Biochemist: The target is a BON domain-containing protein from an unclassified Nakamurella: MTQVAKTSDTDLKNAVVIELSWLPSIDSSHIGVTADDGAITLTGQVHSYPEKVAAGKAALRVKGVHALAQEISVHTKWTTRTDTDIAREAGEALERAVNVPDTIKATVAARVITLTGEATWHYQSTAAAWAVHTIKGVVGVHDRVQIRSGAVLANVKASIQAALVRNARFEGDYITVMTDSGGGITLEGVVRSPGERHQAELVAWSAPGITSITNNLTIQY

The starting design is a 93-residue minibinder: MSIVEREIIFVIPRSKLKKKYKNPSAKLMEIIIDFLKNEKDVRISDPSEPIFYVDDDDDDDDDDRAYFEFTVKSDLSRSEIQSYISKLAKLLR

A model of the two together, with the target as the first chain:
Amino acid sequence: MTQVAKTSDTDLKNAVVIELSWLPSIDSSHIGVTADDGAITLTGQVHSYPEKVAAGKAALRVKGVHALAQEISVHTKWTTRTDTDIAREAGEALERAVNVPDTIKATVAARVITLTGEATWHYQSTAAAWAVHTIKGVVGVHDRVQIRSGAVLANVKASIQAALVRNARFEGDYITVMTDSGGGITLEGVVRSPGERHQAELVAWSAPGITSITNNLTIQY
Amino acid sequence: MSIVEREIIFVIPRSKLKKKYKNPSAKLMEIIIDFLKNEKDVRISDPSEPIFYVDDDDDDDDDDRAYFEFTVKSDLSRSEIQSYISKLAKLLR
């Protein structure tokens, strides 16, 4: 019998307020919290964009929070920095960052960075957003990067499937290949020996762009 | 009433995603888009493409969370948007 979510918008709100107060890098005294059935809204103001990000993450860690609407305003103390200053630093940060392809670009208006362009994998757009979020004077980062992994993933999946079908070792086996937008591959199905299971994984690793493999093949002699 | 741009983030158990869907990120994106399409729309517009991630504190043990994030523009009041996202969060779980 559970009443936590239903009896307790007040308890959820208070838990979030407490969690925010644990963040010594944030002055949470100007952050407002409201709760409605697992949905939290954060309002008010902070002095930097990293503080806004940290406040949102803190709220999301609280048990019972199922959704967040982030409305905190960033009132930066770097008031003399212009959109041109921010854009220059953003371009330099993207160029230096690991895992950020040169197809991602930044534009700036009203101190908000907008990331555009294309990336194959989600982690590349995440890396871009992280690279620019601490730039002084920034009040927001909007990720508008298009993830174009569909055709790449379809080609990778088809390539692995074809290689498995061509290989006489797997004749009569049933192996399903599944992909995700992060470059991960999952193998499922049934093979006839530990050697077949291992060989299937080696075939999957031969595909370009793979970041991880989950081998869920079972062995049925 | 003015148009407000809001960043919306949903917390979803990873174990339920894996068990329920073969390609969870694509399916959840489809659910969000269908939900937004069915609303009387003039009140919510310009949703960004949702971002799925599992970035976390990492040392987890039982930290079983996935996050879906997007921004929207709307003229809904704060309480209206809270109620709306609470309903969508239930649909996504």

How does it sit?

Structural biologist: Every structure and binding effect here is predicted by computation, not measured. The binder's first strand pairs with the target's backbone at H66, L68 and Q70, while its third helix lies across the target's sheet near T34, A39 and T41.

Biochemist: Take E5D/F10Y, in the binder's first strand. E5 has no lasting contact, and F10 rests on target A67.

Structural biologist: Predicted affinity decreases sharply, and no reliable pose emerges. An added hydroxyl may suit that nonpolar contact poorly, but either swap could be responsible.

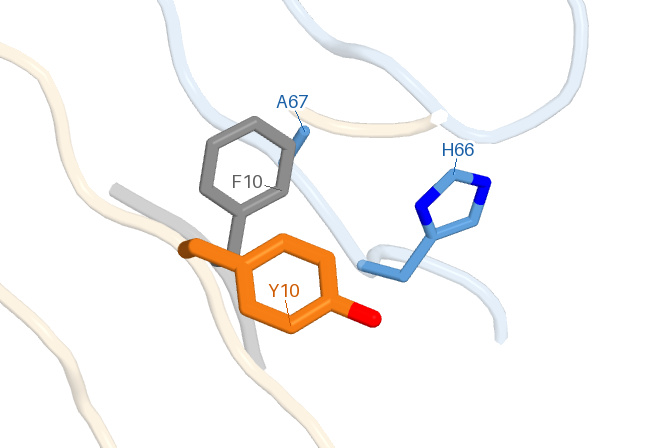
F10Y near target H66 and A67, with the old side chain gray, the new one orange and target residues blue. Only one of the repeated predictions is pictured each time, with dashes for its possible hydrogen bonds; the text counts only contacts that most of the models share.

Biochemist: And V11F/D57W? V11 pairs with and packs against target H66; loop residue D57 has no steady partner.

Structural biologist: This variant scores far below the parent, with no dependable placement. Phenylalanine might crowd the strand pairing, though tryptophan's role is unknown.

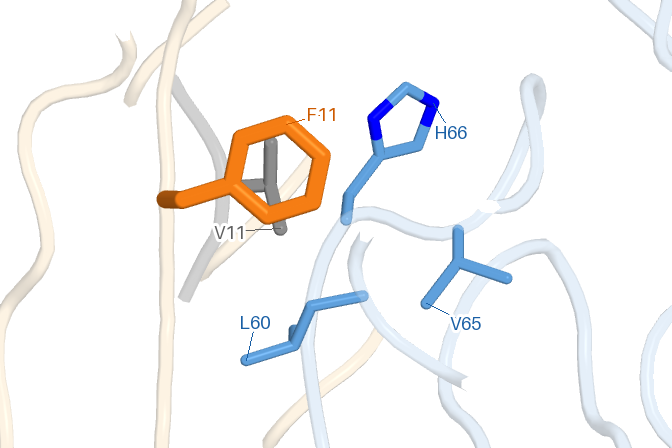
V11F beside target L60, V65 and H66.

Biochemist: What about S48D/Q82D? S48 is a free loop residue. Q82, in the third helix, hydrogen-bonds to target T34 and A39 and touches D36.

Structural biologist: The modelled interaction gets much weaker, and the pose is uncertain. Aspartate at 82 would plausibly be repelled by D36.

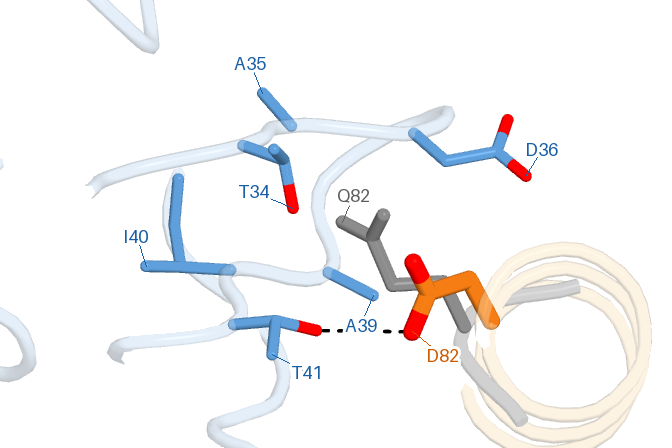
Q82D among target T34, D36, A39 and T41.

Biochemist: Q82M/R93Y changes that glutamine too, plus the terminal arginine lying against target H66.

Structural biologist: It is expected to be a much weaker binder, without a trustworthy pose. Methionine cannot replace glutamine's hydrogen bonds, which may matter, although R93Y confounds that reading.

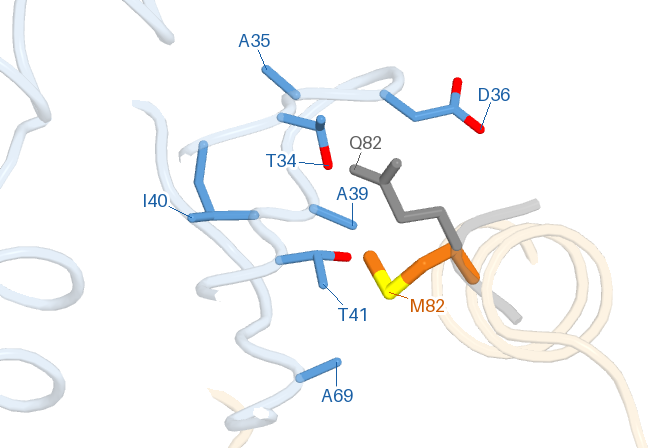
Q82M among target T34, D36, A39 and T41.

Biochemist: In R6L/D57E/R65N, R6 starts with a salt bridge to target E71. R65, in the fourth strand, hydrogen-bonds to the backbone of target L60 and R61.

Structural biologist: Predicted affinity decreases. L6 still touches E71 but has no charge, N65 and E57 make no steady contact, and the binder shifts. Losing the arginines' polar contacts is the likely cost.

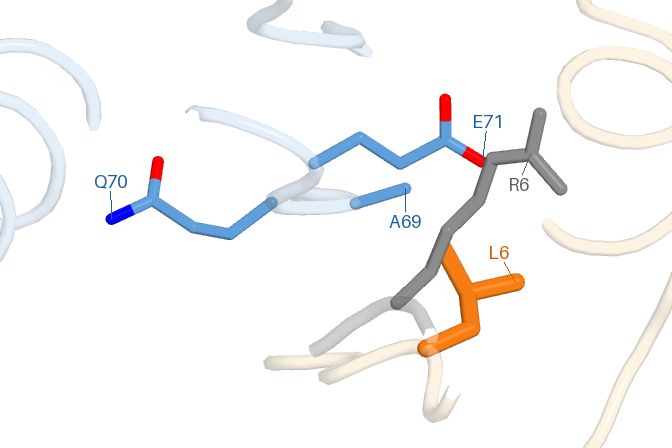
R6L near target A69, Q70 and E71.

Biochemist: R6A/I9V/R65I replaces both arginines and I9, which packs against target L60 and L68 from the paired strand.

Structural biologist: The combination is predicted to weaken binding greatly, leaving no credible pose. It removes polar groups and trims a hydrophobic contact at once, so the causes are inseparable.

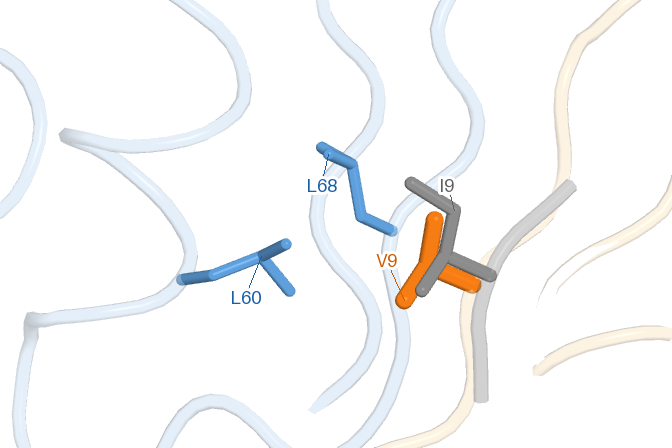
I9V beside target L60 and L68.

Biochemist: F52T/R65D? F52, in the third strand, only grazes target H122, while R65 has those backbone bonds.

Structural biologist: That scores far below the parent, and its placement is unresolved. Aspartate cannot donate hydrogen bonds to backbone carbonyls as arginine can; losing the aromatic ring may also hurt.

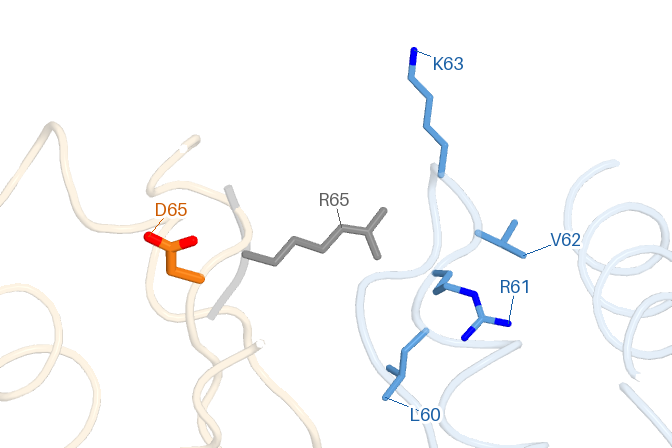
R65D near target L60 and R61, with the variant superimposed on the parent's pose.

Biochemist: Consider T71R/S86A. Binder T71, in the fourth strand, has no steady contact; helical S86 hydrogen-bonds to target D37's backbone.

Structural biologist: Predicted affinity increases, and this becomes the parent. R71 packs and hydrogen-bonds with target H142, despite the like charge of R144 nearby, and binder D46 gains a salt bridge to R144. A86 merely brushes the D37 region. Arginine's reach may help, though neither swap is isolated.

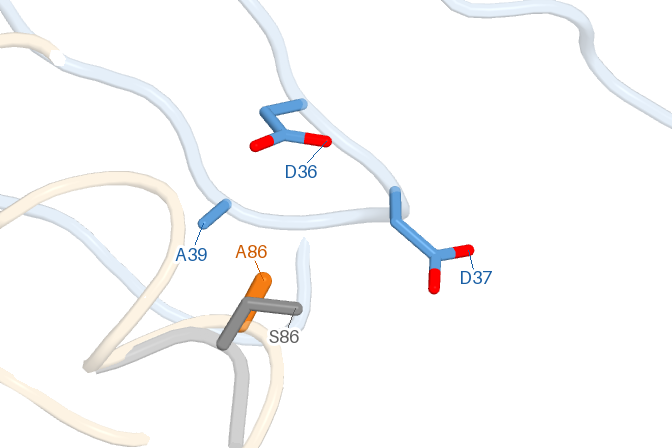
S86A near target D36, D37 and A39.

Biochemist: How about R14Y/E49K/R78S? R14, in the first helix, is unengaged. Loop residue E49 forms a salt bridge with target R144, and helical R78 forms one with E71 while touching T41 and T43.

Structural biologist: The modelled interaction gets stronger, so all three carry forward. Y14 packs and hydrogen-bonds with target E201 and W205, K49 pairs with D143, and S78 hydrogen-bonds to E71. The pose shifts, bringing binder K18 to E201 and P24 onto W205, while D46 loses R144. Engaging that target helix plausibly explains the gain.

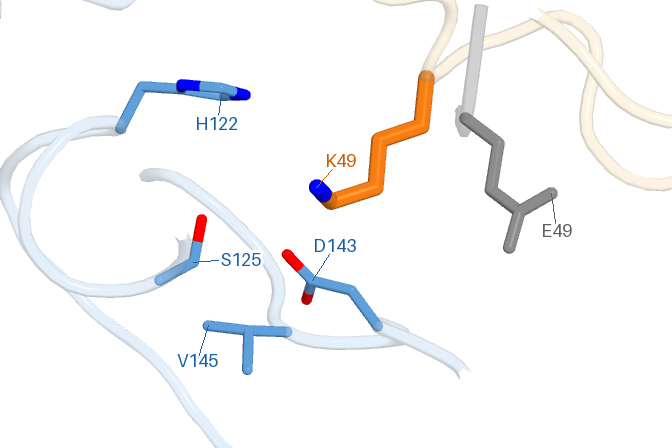
E49K near target H122 and D143, with the earlier binder superimposed on the variant's pose.

Biochemist: Then E5R/Q82T. E5 skims target H142, and Q82 now hydrogen-bonds to T41 as well as T34 and A39.

Structural biologist: This variant scores above the parent and replaces it. T82 nestles against target T34, A35, D36, A39 and I40, keeping a hydrogen bond to T41; R5 hardly touches Q70. Unlike aspartate or methionine, threonine is both uncharged and a hydrogen-bond donor, which may suit this site, though R5 could contribute.

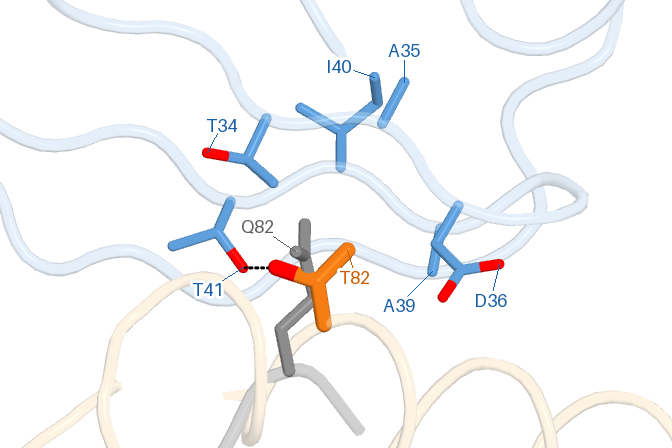
Q82T among target T34, D36, A39 and T41.

Biochemist: R6P/R71Q? R6 bridges to target E71, and binder R71 lies on H142, hydrogen-bonding to V141's backbone.

Structural biologist: The pair is predicted to weaken binding. P6 touches E71 without a salt bridge, and Q71 scarcely reaches H142. Proline also fits strands poorly, so I suspect position 6.

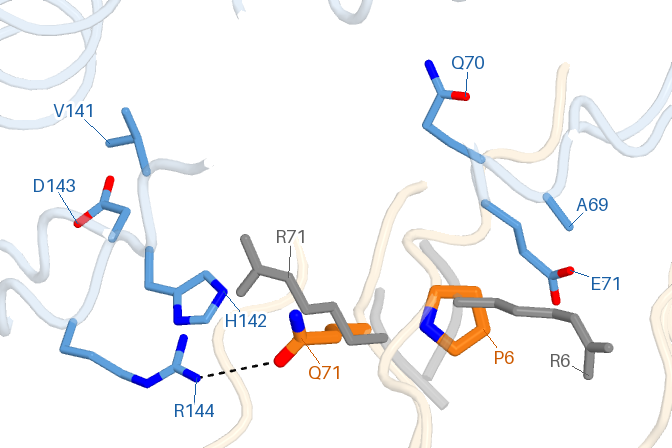
R6P and R71Q with target E71, V141 and H142.

Biochemist: What of E7Q/K18S? E7 pairs with target Q70 through its backbone, and K18 forms a salt bridge with E201.

Structural biologist: Predicted affinity is essentially unchanged, and the parent stays. Q7 keeps the pairing, which needs no particular side chain. S18 nearly loses E201, suggesting that bridge is dispensable.

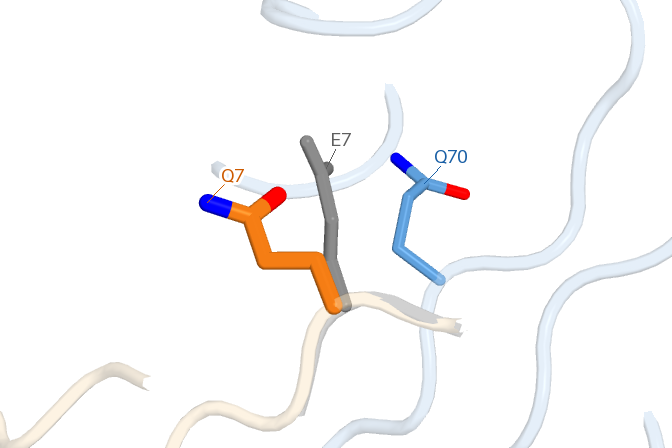
E7Q beside target Q70.

Biochemist: In I8L/D64F, strand residue I8 touches target A69, and loop residue D64 touches L202.

Structural biologist: It scores level with the parent and is not kept. L8 preserves its contact, while F64 spans H198 and L202. Contacts lost elsewhere may offset the extra packing.

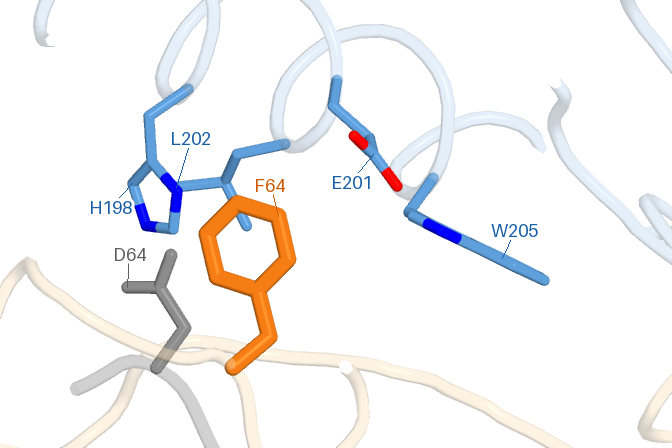
D64F near target H198, L202 and W205.

Biochemist: D46S/R71H alters the arginine on target H142 and loop residue D46, which in this parent again bridges to R144.

Structural biologist: The modelled interaction is about as strong, and the parent remains. S46 barely reaches R144 and H71 has no steady partner, so neither original contact seems essential now.

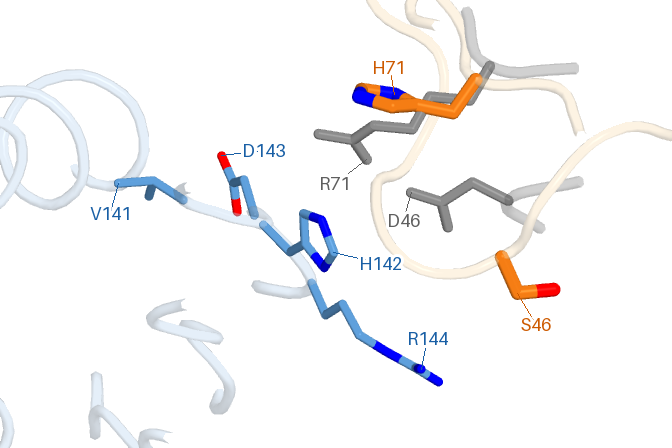
R71H and D46S near target V141, H142 and R144.

Biochemist: And I9V/S25I/D64F? I9 contacts target L60 and L68, D64 contacts L202, and S25, in the second helix, brushes T211.

Structural biologist: Predicted affinity decreases steeply. V9 keeps its backbone pairing and L60 but loses packing against L68; I25 meets W205, F64 stays on L202, and the pose shifts. Since D64F was tolerated alongside I8L, suspicion falls on the other swaps.

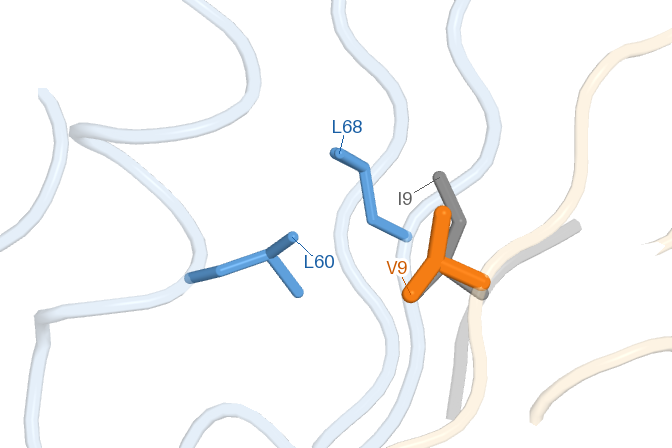
I9V beside target L60 and L68.

Biochemist: S25A/I81T changes that serine and I81, a third-helix residue lightly touching target T41 and A69.

Structural biologist: It is expected to be a far weaker binder. A25 packs against W205 and T211, and T81 remains peripheral, so their contacts don't explain it. Threonine might disturb the helix's own packing.

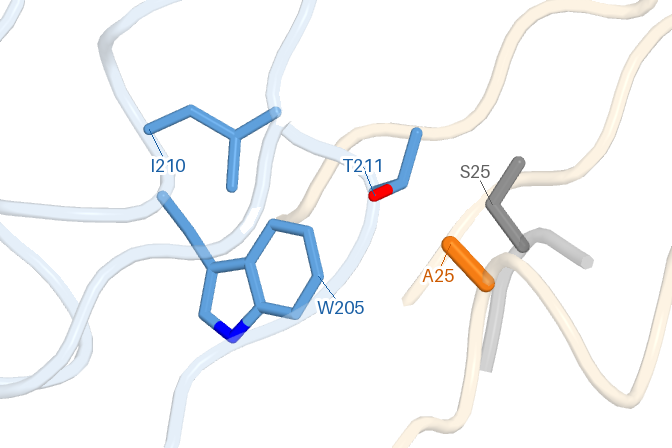
S25A near target W205, I210 and T211.

Biochemist: What about A86F/K90R, in the third helix? A86 sits lightly by target D36, D37 and A39, and K90 bridges to D37.

Structural biologist: These swaps are predicted to weaken binding substantially. R90 keeps the bridge and F86 presses on D37, but the binder shifts and Y14 loses its hydrogen bonds to E201 and W205. The bulky ring probably displaces the helix.

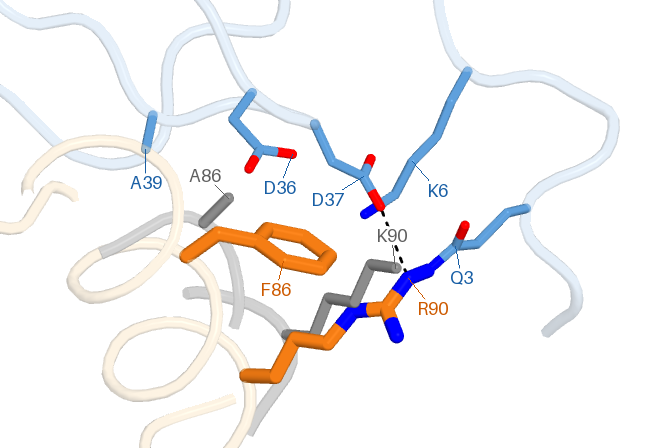
A86F and K90R near target D36, D37 and A39.

Biochemist: Which design comes out best overall?

Structural biologist: The one carrying E5R/R14Y/E49K/T71R/R78S/Q82T/S86A, which scores far above the start and has a confidently predicted interface: MSIVRREIIFVIPYSKLKKKYKNPSAKLMEIIIDFLKNEKDVRISDPSKPIFYVDDDDDDDDDDRAYFEFRVKSDLSSSEITSYIAKLAKLLR

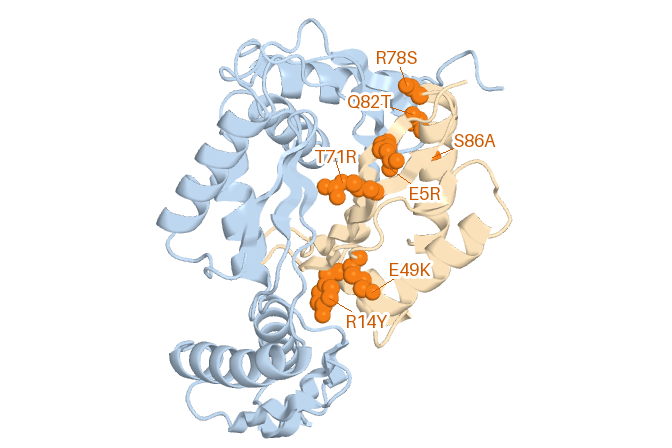
The final complex, with the target pale blue, the binder pale orange and side chains differing from the start as orange spheres.

Biochemist: So what does this target want from a binder?

Structural biologist: The predictions favor a strand paired along target H66 to Q70, with hydrophobic side chains at binder positions 8 to 11, notably isoleucine at 9 against L60 and L68. They favor arginines at 6, for target E71, and 65, for L60's backbone. On the third helix, they favor compact threonine at 82 by T41, hydrophobic I85 over A39, a small residue at 86 and a positive charge at 90 for D37. Tyrosine at 14, with P24, F52 and V54, covers target W205.

Binder positions 7, 18, 46, 64 and 71 look more forgiving. The predictions argue against replacing R6 or R65, shortening I9, adding bulk at 11 or 86, or putting aspartate or methionine at 82, and suggest caution at 25 and 81. Because the swaps came in groups, each preference remains an inference.